The starting design was a 72-residue minibinder of three helices, modelled against a Gly-Xaa-Xaa repeat protein from Bacillus. It lay with its first and third helices across the β-strands that follow the target's glycine-rich repeats. All structures and outcomes described here were computed, with effects on binding inferred from models of the complex rather than measured.

Target sequence, possibly one domain of the protein: PAGAQGATGAQGPAGATGATGAQGATGATGASGTPVPVTTAVLGNTIAQTVSPGSNVQFNETFELTNISFNGSDTLTVLETGVYDISFSASTTFPGSSPFGFGLSFNGQPPSRNFSTNVIGSAVSFSTIITLQAGTTISVQPTANTISIPNTGETTAILSVFRIY

Starting binder sequence: DIKRLMRIYLNYANSLLESDMGLSPEEVKKAFEKEINEKFKNEGISESLIKLLGSMVAVRYEKTKEYRKELQ

On the binder's first helix, Ile2, Met6 and Leu10 covered a patch formed by the target's Thr40, Val42 and Phe63, Arg7 paired with Glu64, and Leu17 rested on Phe162 and Ile164. The third helix laid Leu52, Leu53 and Met56 over the target's Ser87 to Ala90, Thr156 and Ile158, while Arg60 formed a salt bridge with Asp85. Each variant was made from the best design so far, the incumbent, and compared with it.

The first variant combined L52Y and L53R, and its predicted affinity was far lower, with no reliable placement on the target. The binder's Leu52 had fitted against the target's Ser89, Ala90 and Thr156, and Leu53 against Ile158. A bulky phenol and a charged side chain were plausibly poor substitutes in this close packing, although their effects could not be separated. The starting design remained the incumbent.

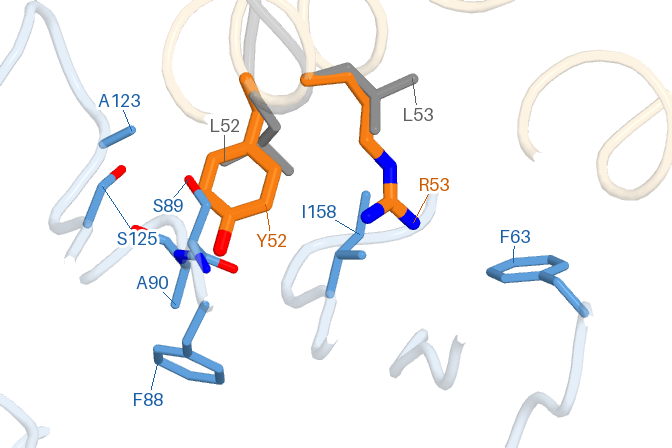
L52Y and L53R laid onto the earlier pose near the target's Ser89, Ala90 and Ile158, with old side chains in gray, new ones in orange and target residues in blue. In every panel, a dashed line is a polar contact in that particular model; the discussion ignores those that don't recur across predictions.

L23Y raised predicted affinity and was carried forward. Leu23, in a binder loop, had made no consistent contact, whereas the tyrosine packed on the target's Pro13 in the repeat region. Aromatic rings often stack well on proline, which may explain the gain. The binder also shifted, bringing Leu52 onto the target's Ile158 and taking Lys39 off its Thr20.

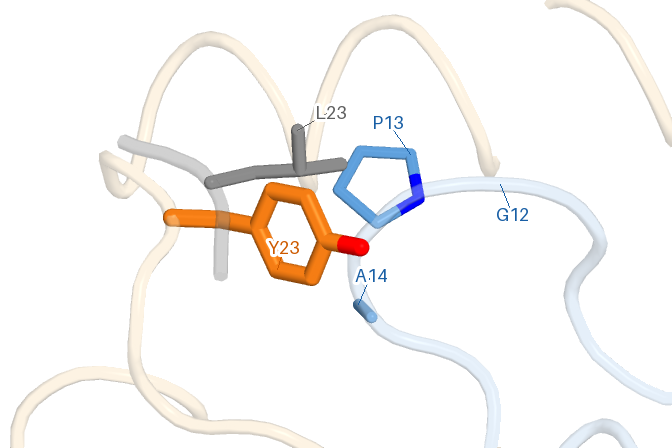
L23Y beside the target's Gly12, Pro13 and Ala14.

With I2K and Y12F together, predicted affinity was higher, and this variant became the incumbent. Near the start of the first helix, Ile2 had only packed on the target's Phe63. Lysine kept that contact while adding salt bridges to Glu61 and Glu154 and a hydrogen bond to Thr155. The binder's Tyr12 had touched the target's Ala10, but Phe12 found no regular partner. In the adjusted pose, Leu49 reached the target's Glu154 and Tyr23 left Pro13. A positive charge between two carboxylates seemed the likelier source of the gain, though neither change was tested alone.

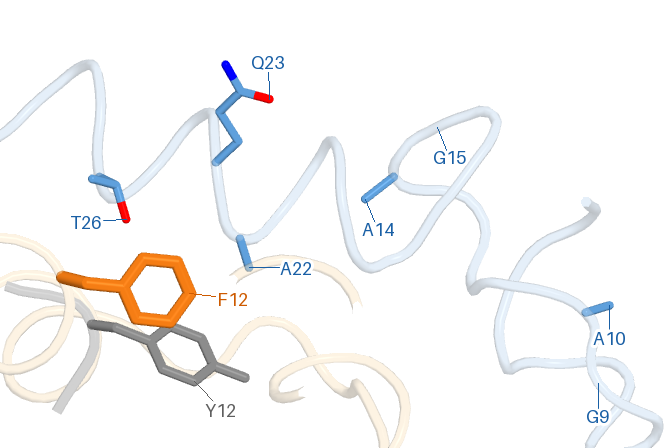
Y12F with the target's repeat region, including Gly9, Ala10 and Ala14.

N11Y left predicted affinity essentially unchanged and was not kept. On the first helix, Asn11 had only grazed the target's Thr34 and Val36, and the tyrosine settled against Ala25 instead. The binder's Ser55 also gained a hydrogen bond to the backbone of the target's Ile120 as the pose moved, but these additions brought no evident benefit.

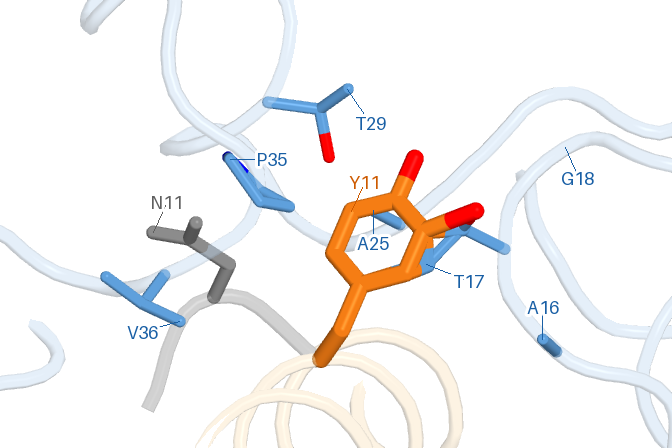
N11Y among the target's Ala25, Thr29, Pro35 and Val36.

Predicted affinity fell sharply with L52F and Y67S, and no dependable pose emerged, so the incumbent stood. The binder's Leu52 had been nestled among the target's Ser89 to Ser91 and Thr156 to Ile158, with a backbone hydrogen bond to Ser89. Further along the third helix, Tyr67 had packed on the target's Ile129 and Tyr165. Both variants with a ring at position 52 had now lost their pose, suggesting limited room there, but each carried a second change that could have contributed.

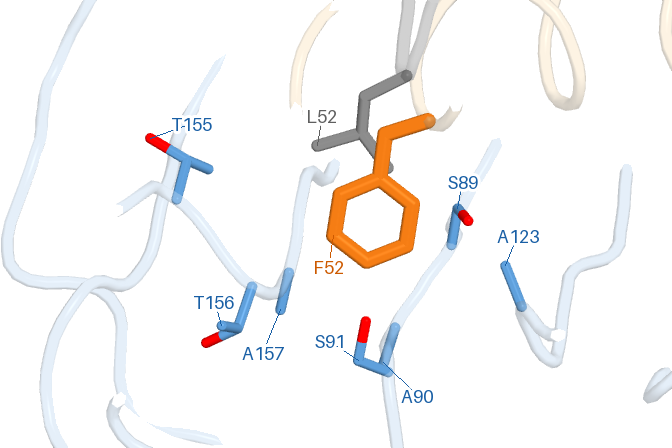
L52F near the target's Ser89, Ala90, Ser91 and Thr156.

The pair M56H and T64V gave lower predicted affinity and was set aside. In the middle of the third helix, histidine touched the same target residues as Met56 (Ser87, Phe88, Ser89 and Ile158) and added hydrogen bonds to Ser89 and Ser160. Position 64 stayed marginal, brushing the target's Asp85 instead of Ile129. The shifted binder gained hydrogen bonds through Tyr9 and Ser55, but lost the backbone bond from Leu52 to the target's Ser89, along with the packing of Met6 on Ile158 and Arg7 on Glu64. A rigid, polar ring may have seated the helix less well than flexible methionine.

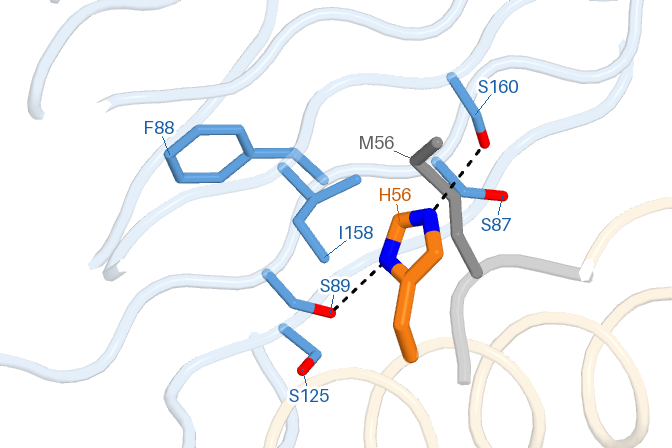
M56H over the target's Ser87, Phe88, Ser89, Ile158 and Ser160.

Y67R made no appreciable difference to predicted affinity, and the tyrosine was retained. Arginine still packed on the target's Ile129 but gave up Tyr165, while the binder's Leu17 picked up Phe162. This end of the third helix apparently did not need an aromatic ring, perhaps because arginine's long aliphatic stem could serve much the same purpose.

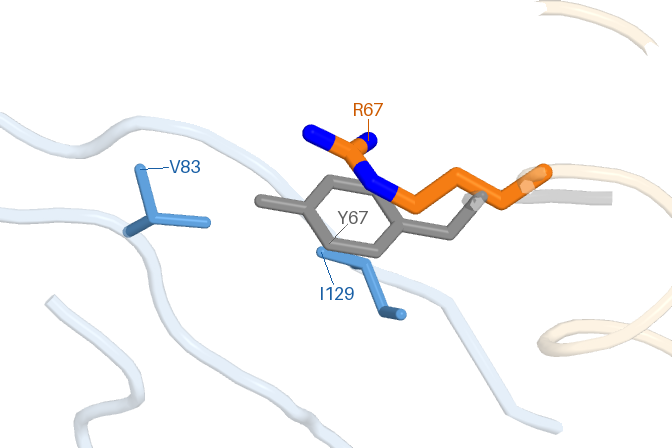
Y67R near the target's Val83 and Ile129, with the old binder laid onto the new pose.

When I8A and R60N were made together, predicted affinity was much higher, and both passed into a new incumbent. Position 8, on the first helix, had no stable target contact before or after. On the third helix, Arg60 had formed its salt bridge with the target's Asp85 and leaned on Phe162, whereas Asn60 made hydrogen bonds to Asp85, Ser87 and Ser127. A short amide that both donates and accepts hydrogen bonds suits such a cluster of small polar groups, and may have let the helix settle more closely. The contacts pointed to R60N, although an indirect effect of I8A on the pose could not be excluded.

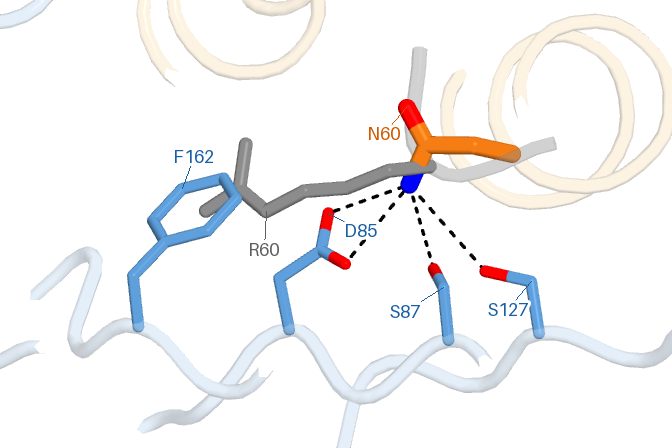
R60N with the target's Asp85, Ser87, Ser127 and Phe162.

L17A lowered predicted affinity and was discarded. Leu17, late in the first helix, had packed on the target's Ile164, which alanine was too short to reach. Since this change was made alone, it suggested that even this small hydrophobic contact helped hold the binder.

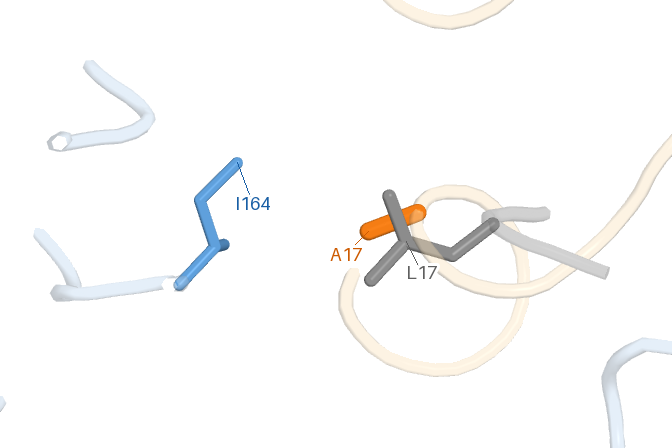
L17A opposite the target's Ile164.

For M21L with T64H, predicted affinity was about level with that of the incumbent, which stayed in place. The binder's loop position 21 made no lasting contact with either side chain. Thr64 had barely reached the target's Asp85 and Ile129, while histidine formed a hydrogen bond with the former and packed on the latter. The contacts did not explain why this fuller engagement brought no gain.

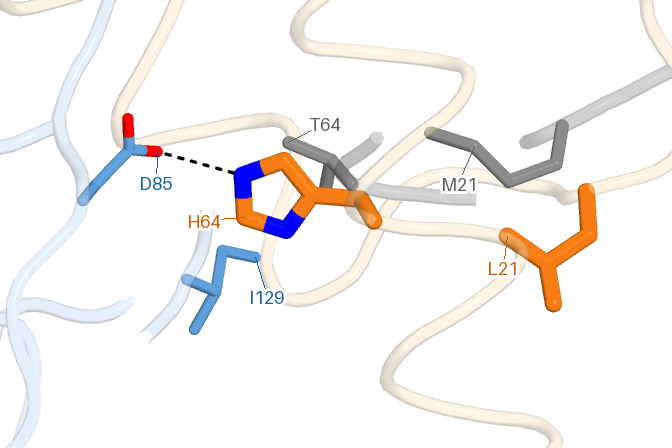
T64H and M21L, with the target's Asp85 and Ile129.

A variant carrying E18Q and L52M had lower predicted affinity and was not adopted. On the first helix, Glu18 had skimmed the target's Gly30 and Ala31, and glutamine lost even that. Met52 kept the leucine's packing partners and extended to the target's Ser91 and Ala157, but the backbone hydrogen bond to Ser89 disappeared, as did the bond from the binder's Asn60 to Ser87. If position 52 was responsible, the longer side chain probably nudged the helix out of alignment, consistent with a site that suited leucine's compact shape.

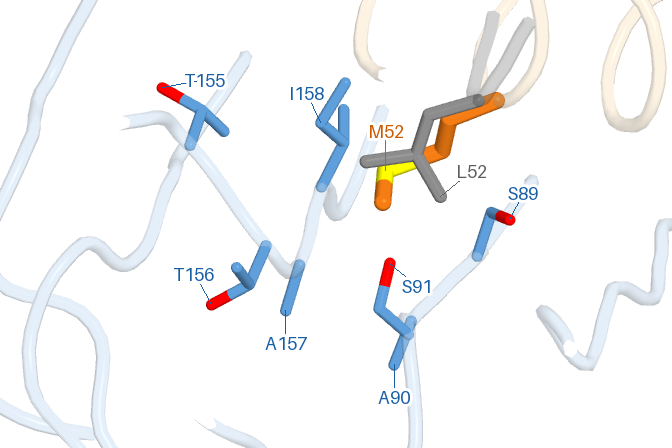
L52M between the target's Ser89 to Ser91 and Thr155 to Ile158.

K2E with A58G also reduced predicted affinity, leaving the incumbent unchanged. The binder's Glu2 preserved the packing on the target's Phe63 and the hydrogen bond to Thr155, but both salt bridges were gone and its negative charge now lay close to Glu61. On the third helix, glycine removed Ala58's faint contact with the target's Ile120. Ser55 gained a hydrogen bond to the target's Ser125, while Leu49 slipped off Glu154. Charge reversal was the obvious suspect, though glycine may also have loosened the helix.

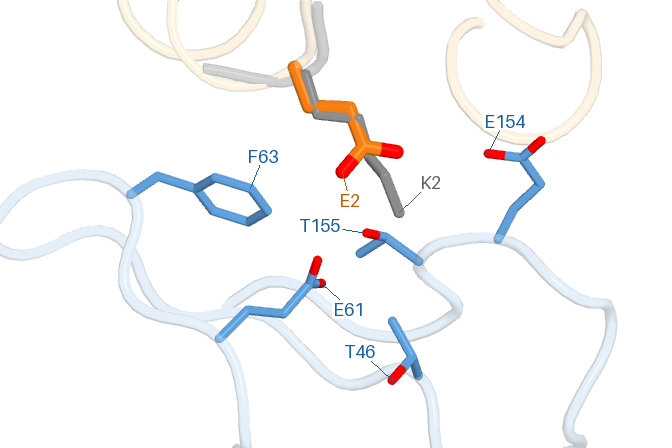
K2E near the target's Glu61, Phe63, Glu154 and Thr155.

Combining K2W and K63Y led to far lower predicted affinity, and neither was kept. Of the lysine's contacts at position 2, tryptophan retained only the target's Phe63. On the third helix, Lys63 had packed on the target's Ser127, whereas tyrosine merely brushed Ser116, Asn118 and Ser127. The binder's Thr64 gained packing on the target's Ile129, but Leu49 again lost Glu154. Contacts had thinned at both changed sites, so either could have mattered.

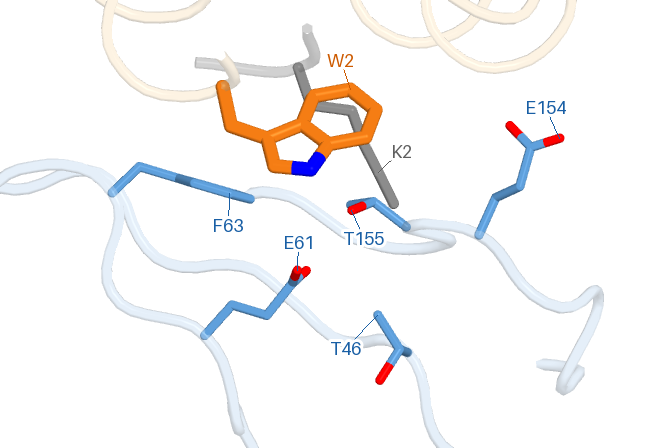
K2W near the target's Glu61, Phe63 and Glu154.

Predicted affinity was lower with M56T, so methionine stayed. Threonine made a hydrogen bond to the target's Ser89 but gave up the broad packing across Ser87, Phe88, Ser89 and Ile158. The binder shifted, losing Leu52's backbone bond to Ser89 and Asn60's bond to Ser87. As with histidine, a new polar contact at position 56 came at the expense of a neighbour's, suggesting that methionine helped set the position of the whole helix.

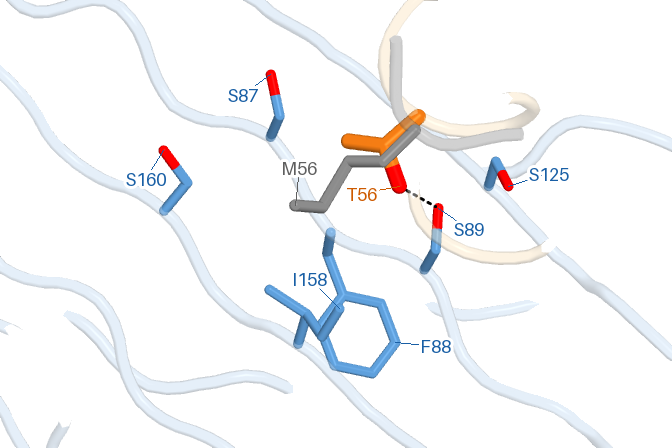
M56T over the target's Ser87, Phe88, Ser89 and Ile158.

E35K and L53P together yielded much lower predicted affinity and no trustworthy pose, and were dropped. Glu35, on the second helix, had only just touched the target's Ala16 and Thr17, while Leu53 had packed on Ile158. Proline lacks the backbone NH needed within a helix and could have distorted the third helix as well as removing that packing. It was the more probable cause, though it was not isolated.

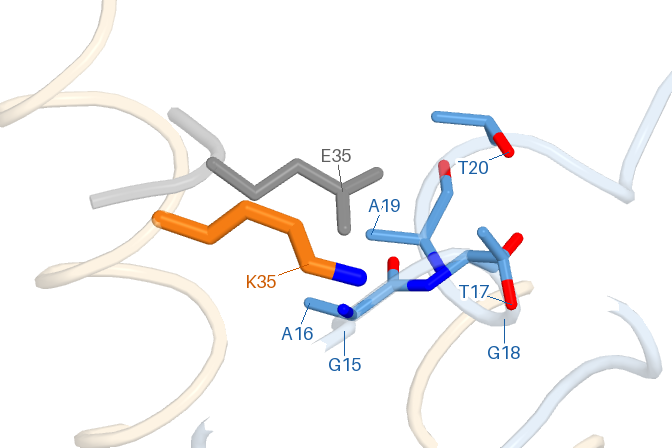
E35K laid onto the earlier pose beside the target's Ala16, Thr17 and Gly18.

K2F on its own made predicted affinity far lower, and the lysine was kept. Phenylalanine packed on the target's Phe63 but could form neither the salt bridges to Glu61 and Glu154 nor the hydrogen bond to Thr155. The binder's Ser46 and Leu49 also lost their packing on Glu154. Together with the glutamate and tryptophan variants, this implied that Lys2 anchored this corner of the interface through polar contacts that packing alone could not replace.

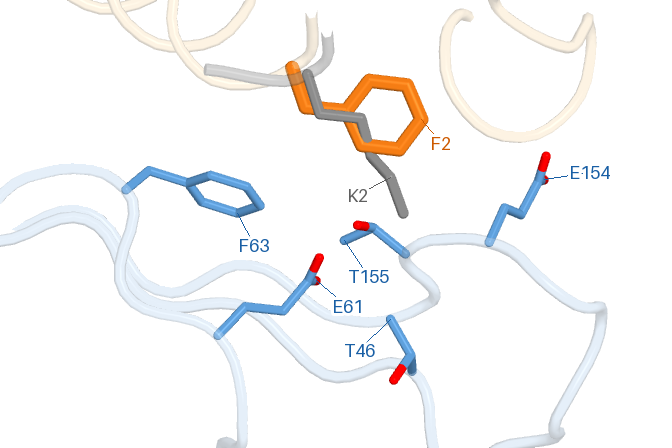
K2F near the target's Glu61, Phe63, Glu154 and Thr155.

The best design overall therefore carried I2K, I8A, Y12F, L23Y and R60N. Its interface was modelled with confidence, and its predicted affinity was far higher than that of the starting design.

Final binder sequence: DKKRLMRAYLNFANSLLESDMGYSPEEVKKAFEKEINEKFKNEGISESLIKLLGSMVAVNYEKTKEYRKELQ

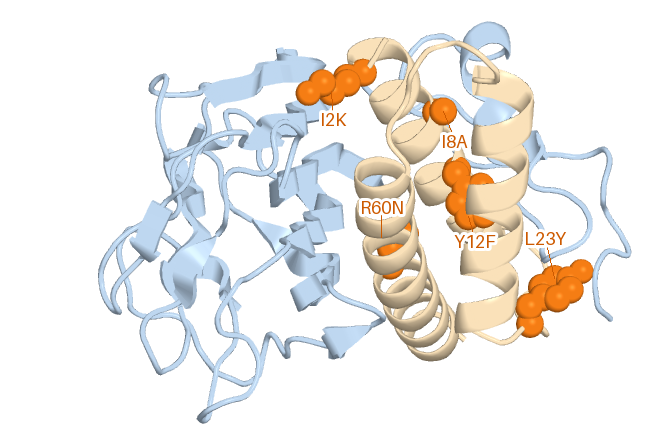
The whole final complex, with the target in pale blue, the binder in pale orange and the side chains that differ from the start as orange spheres.

For this target, the predictions favored a binder with aliphatic packing held in place by well-matched polar groups. Binder position 2 called for lysine between the target's Glu61 and Glu154, and position 60 appeared best served by asparagine facing Asp85, Ser87 and Ser127. Between them, the models preferred leucine at 52 and 53 and methionine at 56 over the surface around the target's Ser89 and Ile158, with Leu17 reaching Ile164. Tyrosine at 23 helped when introduced, although its contact did not persist, and additional contacts from positions 11 and 64 brought no benefit. The predictions argued against an acidic or aromatic residue at 2 and against shortening the side chains at 17 and 56. On the weaker evidence of paired changes, they also disfavored rings or a longer chain at 52, arginine or proline at 53, and histidine at 56.